# Fitting a minibinder to an Actinomycetota protein

A leucine on a loop of the target lies among side chains from the binder's second and third helices. The target is an unannotated protein from Actinomycetota, possibly a single domain of it, and its partner is a helical minibinder of 70 residues.

Target sequence: MLKGRRMAFDYGDARIGIAISDMDGLLAVPLATVKNVLETRENELRALVAEYSPIHLYVGRPLHLSGKEGESSAKAQAFSELLKDITGIPVSLIDERLSTVSAARALKEAGRTAKQARKVIDEAAAVEILEMALNAEKAKR

Starting binder: SKEELIRKLEILMEIMREYKDQVSPDLREIAEIFLKASKEALETGDEELLKEFIKKAKKIIKVMMEEISQ

Co-folded model of the target and the binder:
Amino acid sequence: MLKGRRMAFDYGDARIGIAISDMDGLLAVPLATVKNVLETRENELRALVAEYSPIHLYVGRPLHLSGKEGESSAKAQAFSELLKDITGIPVSLIDERLSTVSAARALKEAGRTAKQARKVIDEAAAVEILEMALNAEKAKR
Amino acid sequence: SKEELIRKLEILMEIMREYKDQVSPDLREIAEIFLKASKEALETGDEELLKEFIKKAKKIIKVMMEEISQ
């Protein structure tokens, strides 16, 4: 694997959960949550990415278990394009069908979790996305 | 129980704090980021989140110990 940090993003309409890796891609840890507010999100994302200088960004693509794309998948695609535009860093989408990200997201959407826990759940979902990405890098070529 | 999960995560966090000064700057930063997130997880009291954080803490400590032993 190429040396350098990776970041992953769990994109949601209200919040964006973020995870980061070590330089060798061995670990993924929860980093932060950014409010998804059009007026402020670009500056916050740009600053966060500049602070850690990742070599690759990953965005989770939520798919129905049947593999059907929908409105959420289109939003993830648009967000990945935004990240590429504002950071200049390569961005890839990660298929969420086989991860625990869907369960964490469903709990958040049910509204049963305290506000603080929703923030942490978003970050944990981003960790799962990043772990999938790191595993794919190790298994590749 | 929730109290046992909280105690376990707190113990793992103390171990992580002890080792972070013995590892590379990169791994130390990862440990510090995780410790900050772990304090937030403890505040939630959410058992499923605590279980996930305990699992991750053990993995981080394992990687730290491997680096120290090299």

Every structure and every effect on binding described here comes from computation, not experiment.

That leucine is target L27, met by binder I30, K59, I60 and V63. Nearby, a target strand offers the nonpolar V29, P30 and L31, and a target helix presents A117, V120 and I121. Each variant is built on the running best, initially the starting binder, and is compared with it.

## The target's strand and neighboring helix

Problem: Is K8E+F53V a predicted upgrade over the running best for binding?

Solution: No, it's a downgrade, and neither substitution is kept. Binder F53, in helix 3, rests against target P30 and V120, whereas valine holds no lasting contact. Binder K56 picks up target V127, apparently without making up the difference. Position 8, in helix 1, engages the target in neither form, so losing the aromatic ring is the likelier cause.

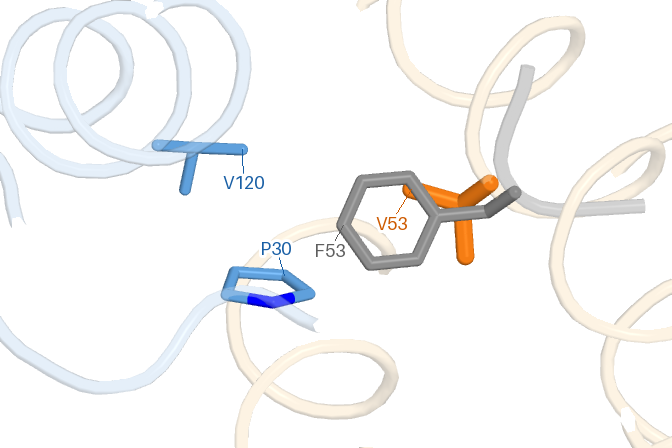
F53V beside target P30 and V120, with the old side chain gray, the new one orange and target residues blue. Dashes in these pictures mark polar contacts in a single prediction; the discussion ignores those that don't recur across predictions.

Problem: Up, down or flat: how does A37Y+A41D affect predicted binding?

Solution: Far down, so the pair is dropped. In helix 2, binder A37 sits against target P30 and binder A41 grazes target V120. The variant cannot be placed reliably on the target, leaving its contacts unknown. A bulky tyrosine may not fit, or aspartate may put a charge against a nonpolar surface.

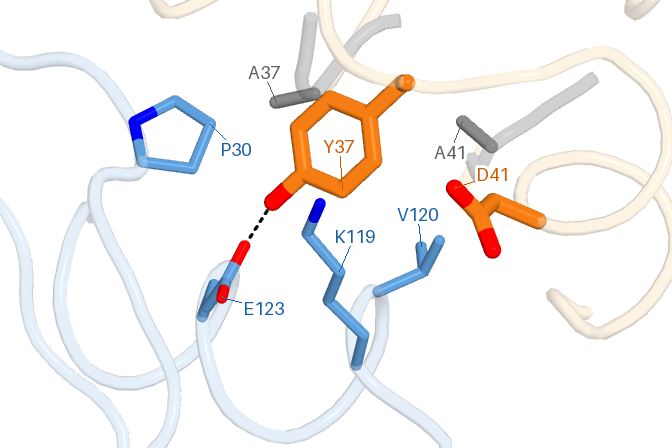
A37Y+A41D with target P30, K119, V120 and E123.

Problem: What's the computed binding verdict on E43K+K56E?

Solution: Strongly unfavorable, and the running best stands. Binder K56, in helix 3, hydrogen-bonds to the backbone of target A28 and forms a salt bridge with target E131. Binder E43, in helix 2, only brushes target Q116. No dependable model of the new complex emerges, but glutamate at 56 could not donate that hydrogen bond and would face a like charge, making it the main suspect.

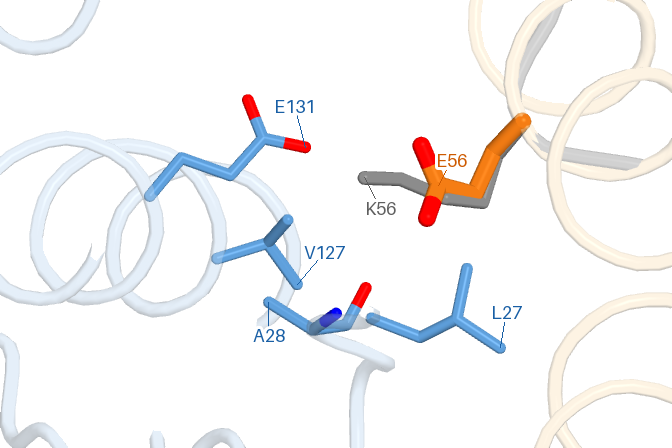
K56E, laid onto the earlier design's pose, with target L27, A28, V127 and E131.

Problem: Is predicted binding gained or reduced with L49Y?

Solution: Reduced, so leucine stays. Binder L49, in helix 3, nestles against target V120 and I121. Tyrosine keeps V120, hydrogen-bonds to its backbone and trades I121 for target A124. Some contacts form elsewhere, but binder F34, T44 and F53 lose target P30, A117 and V120, respectively. The larger ring seems to disturb the surrounding fit more than a hydrogen bond can repay.

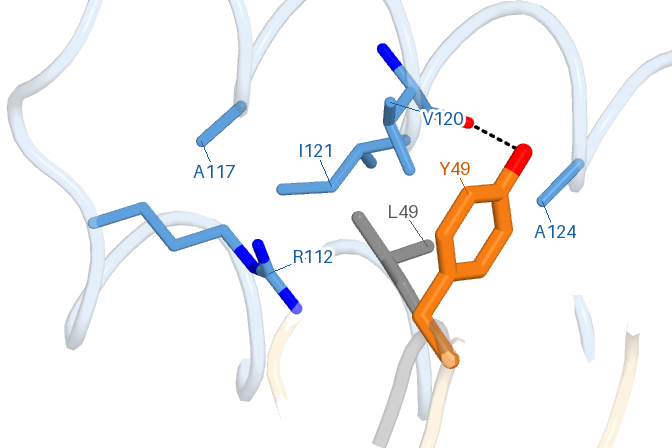
L49Y among target R112, A117, V120, I121 and A124.

Problem: Imagine a binder that differs from the running best only by E52S. How would its affinity compare?

Solution: Its predicted affinity is higher, and E52S is carried forward. Neither glutamate nor serine at this helix 3 position touches the target consistently, though elsewhere binder E29 now leans on target Y52. Removing a charge may help, but the position's own contacts do not explain the gain.

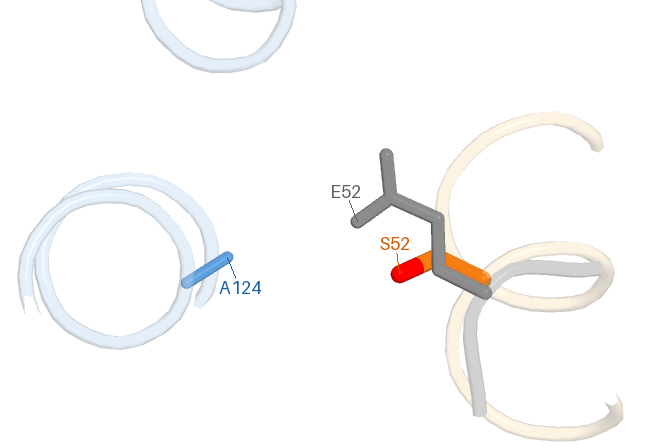
E52S near target A124.

## The leucine loop and the binder's periphery

Problem: Is E29I+V63A expected to be an upgrade for binding?

Solution: No, it's a sideways move and is not adopted. Binder E29, in helix 2, has a salt bridge to target R5 and contact with target Y52, while isoleucine only skims both. In helix 3, alanine at 63 scarcely reaches target L27, which valine lies against. These contacts appear dispensable, unless the two substitutions offset each other.

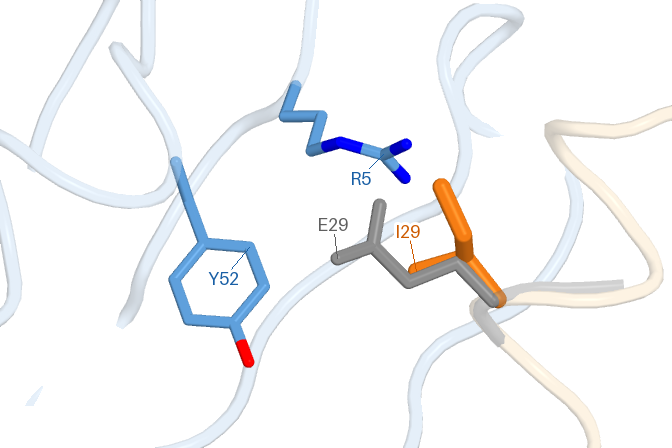
E29I with target R5 and Y52.

Problem: Does M16I+E43K send predicted binding up, down or leave it flat?

Solution: Up, and both join E52S in the running best. Binder positions 16, in helix 1, and 43, in helix 2, have no persistent target contact before or after. Elsewhere, binder F34 loses target P30, and binder E40 is no longer close to the like-charged target E123. Reduced repulsion is a plausible reason, though neither substitution can be credited alone.

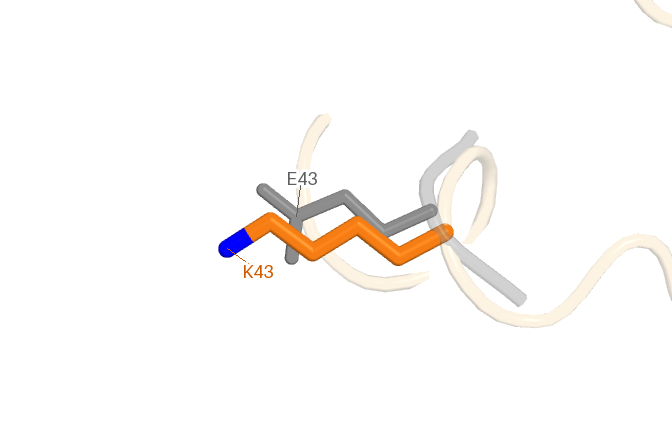
E43K, with no target residue near enough to be drawn.

Problem: What's the binding verdict on K55R+V63R?

Solution: Unfavorable: much weaker predicted binding, so both helix 3 substitutions are discarded. Position 55 has no regular target partner in either form. Arginine at 63 still meets target L27, as valine does, but binder I30 loses its hold on that leucine. This suggests that the long, charged side chain upsets the nonpolar cluster.

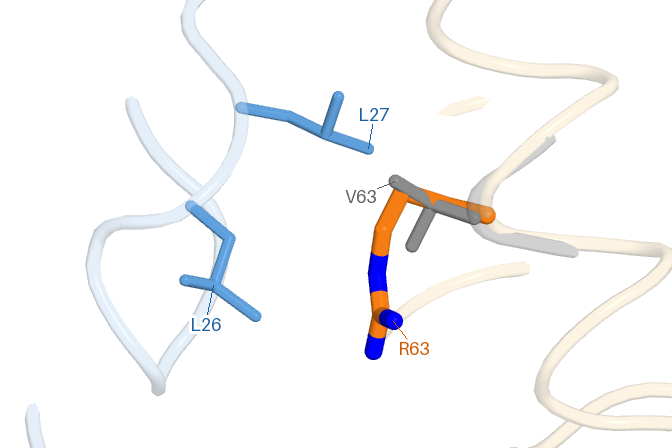
V63R beside target L26 and L27.

Problem: Is modelled binding gained or reduced with K2R?

Solution: Neither; it's essentially unchanged, and lysine stays. This helix 1 substitution preserves the positive charge, and neither side chain settles against the target.

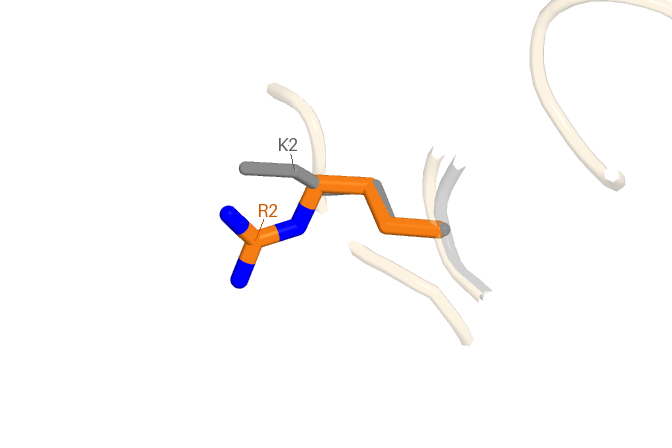
K2R, with no target residue within drawing range.

## Along the strand and around the loop

Problem: Suppose the running best changes only by I33F. How would its affinity compare?

Solution: Predicted affinity is far lower, so isoleucine remains. Binder I33, in helix 2, fits against target V29, L31 and Y52. Phenylalanine keeps these and adds target I20, while binder E40 gains target V120. The contacts alone do not explain the drop. Perhaps the rigid ring strains a site shaped for a smaller, branched side chain: touching more need not mean fitting better.

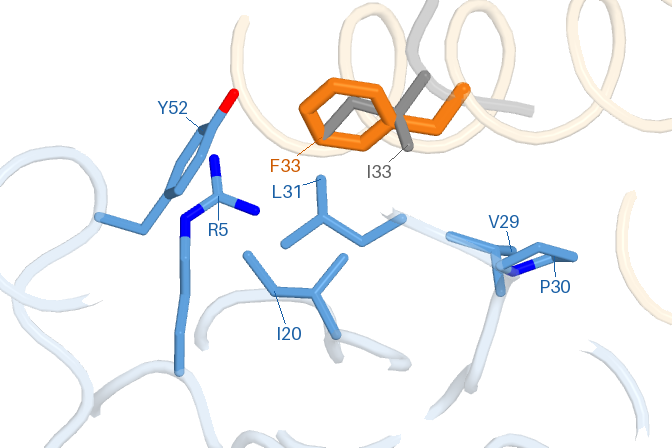
I33F among target R5, I20, V29, P30, L31 and Y52.

Problem: Is K55R alone an upgrade for predicted binding?

Solution: No, it's a sideways move and is left behind. Arginine just reaches target E128, where lysine has no stable contact. This points to V63R as the source of the loss in K55R+V63R.

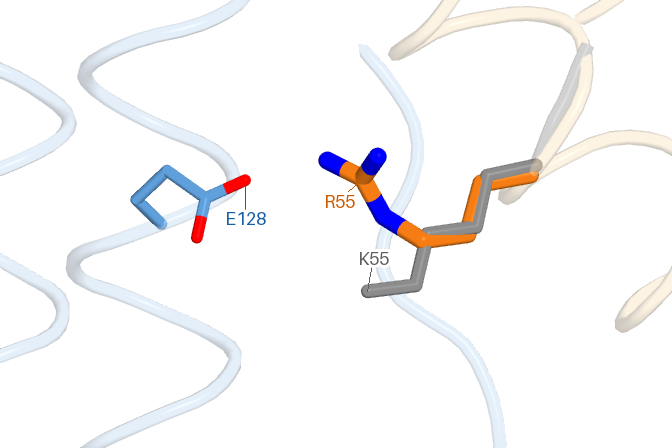
K55R near target E128.

Problem: Up, down or flat: what does V63R alone do to computed binding?

Solution: Sharply down, and valine is retained. Arginine touches target L26 as well as L27, but binder I30 again parts from target L27. V63R is thus enough to cause the loss, probably by pushing bulk and charge into a close nonpolar fit.

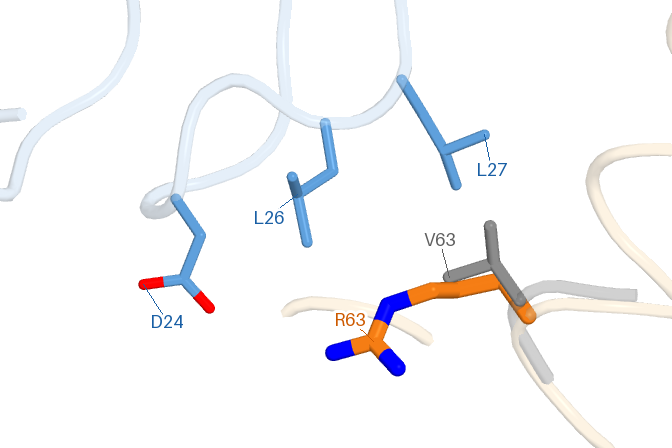
V63R with target D24, L26 and L27.

Problem: What's the verdict on V63Y?

Solution: Unfavorable: weaker predicted binding, so it is not kept. Tyrosine also extends from target L27 to L26, but binder I30 keeps its contact, which may be why the penalty is milder than with arginine. Since alanine is tolerated here alongside E29I, binder position 63 seems to accept shrinking more readily than growth.

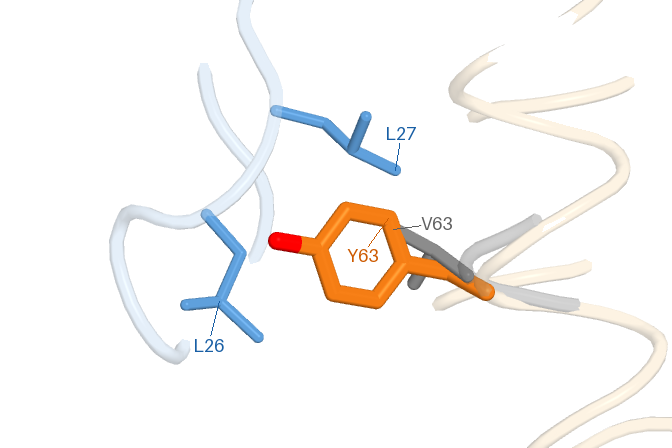
V63Y beside target L26 and L27.

Problem: Is binding predicted to be gained or reduced with D26E?

Solution: Greatly reduced, and aspartate stays. Binder D26, in helix 2, forms a salt bridge with target R5, hydrogen-bonds to the backbone of target M23, and lies against both M23 and the like-charged target D22. Glutamate retains only the packing against M23. The charge is identical, so the extra methylene probably carries the carboxylate out of position for its polar partners.

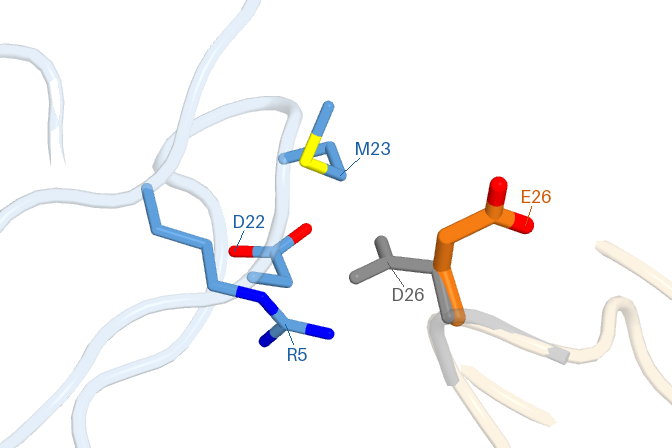
D26E with target R5, D22 and M23.

Problem: Picture the running best with only E29D changed. How would its affinity compare?

Solution: Expected affinity is comparable, and the running best is unchanged. The shorter aspartate keeps the salt bridge to target R5 but gives up target Y52. Binder positions 26 and 29 share that arginine, yet 29 appears much less particular about length.

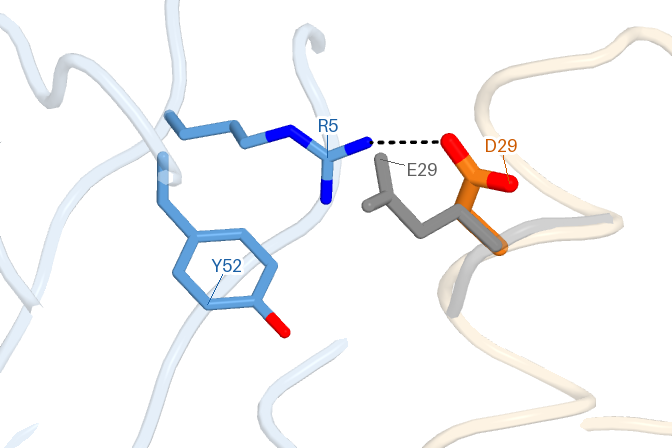
E29D with target R5 and Y52.

## The target's helical face

Problem: Is S52L an upgrade over the running best?

Solution: Yes, it's a predicted upgrade for binding, and leucine is carried forward. Where serine has no lasting partner, leucine reaches target A103 and L107. Binder D46, in the loop before helix 3, also gains a salt bridge to target R112. Leucine likely helps by covering nonpolar surface that neither glutamate nor serine engages.

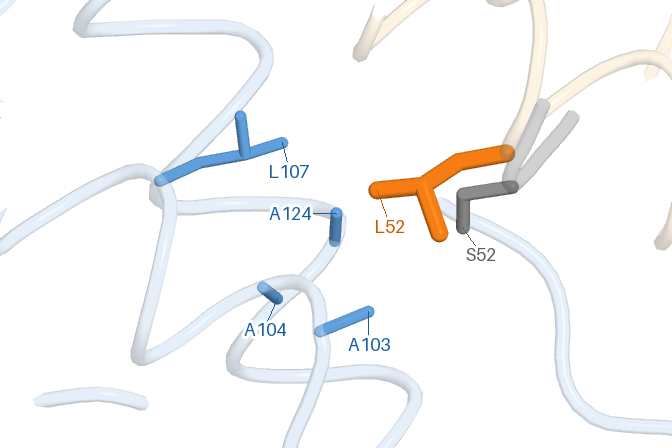
S52L among target A103, A104, L107 and A124.

Problem: Up, down or flat: how does L49T affect predicted binding?

Solution: Far down, so it is rejected. Binder L49 by now spans target L107, A117, V120 and I121, and the shorter, more polar threonine reaches only V120. Binder E40 also loses a hydrogen bond to target Q116, and binder T44 loses target A117. With tyrosine faring poorly too, this site appears to suit leucine's size and shape as well as its nonpolar character.

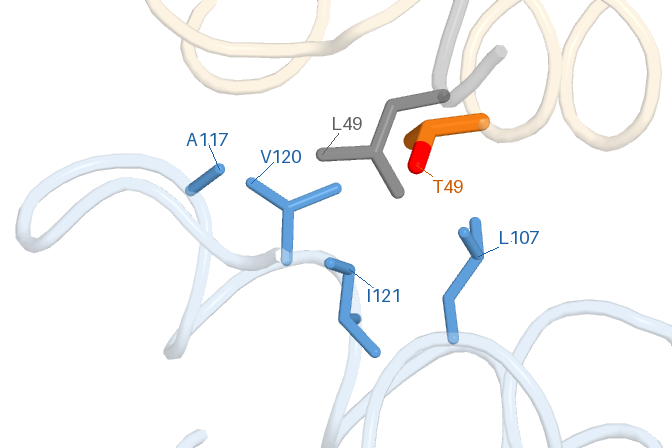
L49T with target L107, A117, V120 and I121.

## The whole interface

The best design carries M16I+E43K+E52L, with position 52 changed by way of serine. Its predicted binding is far better than that of the starting binder, and its interface is modelled with confidence.

Final binder: SKEELIRKLEILMEIIREYKDQVSPDLREIAEIFLKASKEALKTGDEELLKLFIKKAKKIIKVMMEEISQ

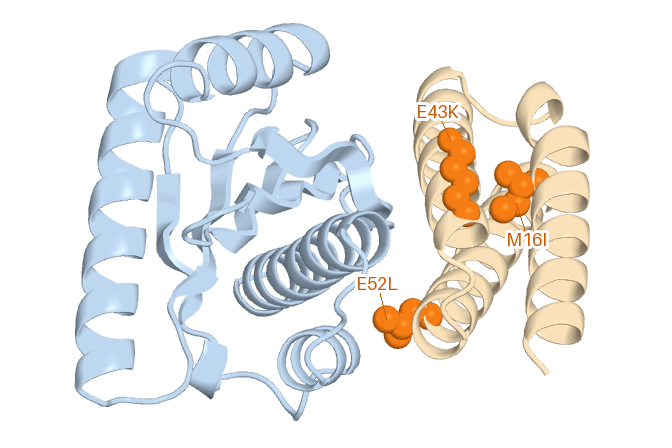
The final complex, with the target pale blue, the binder pale orange and the side chains that differ from the start as orange spheres.

The predictions favor nonpolar side chains of closely matched size. On the target's helices, that means binder leucines at 49 and 52. Along the target's strand, it means isoleucine at binder position 33 and, judging from paired substitutions, phenylalanine at 53 and a small residue at 37, with another at 41 near target V120. Around target L27, the favored arrangement keeps binder I30 and I60 beside a compact residue at 63.

Among polar contacts, the predictions favor aspartate at binder position 26, facing target R5 and the M23 backbone, and probably lysine at 56, facing target E131 and the A28 backbone. Binder I16 and K43 are favored as a pair, while positions 2, 29 and 55 tolerate the substitutions tried.

On the same computed evidence, a binder should avoid a longer acid at 26, phenylalanine at 33, tyrosine or threonine at 49, and bulky side chains at 63, especially arginine. Shrinking 53, reversing the charge at 56, and adding bulk at 37 together with charge at 41 also look costly.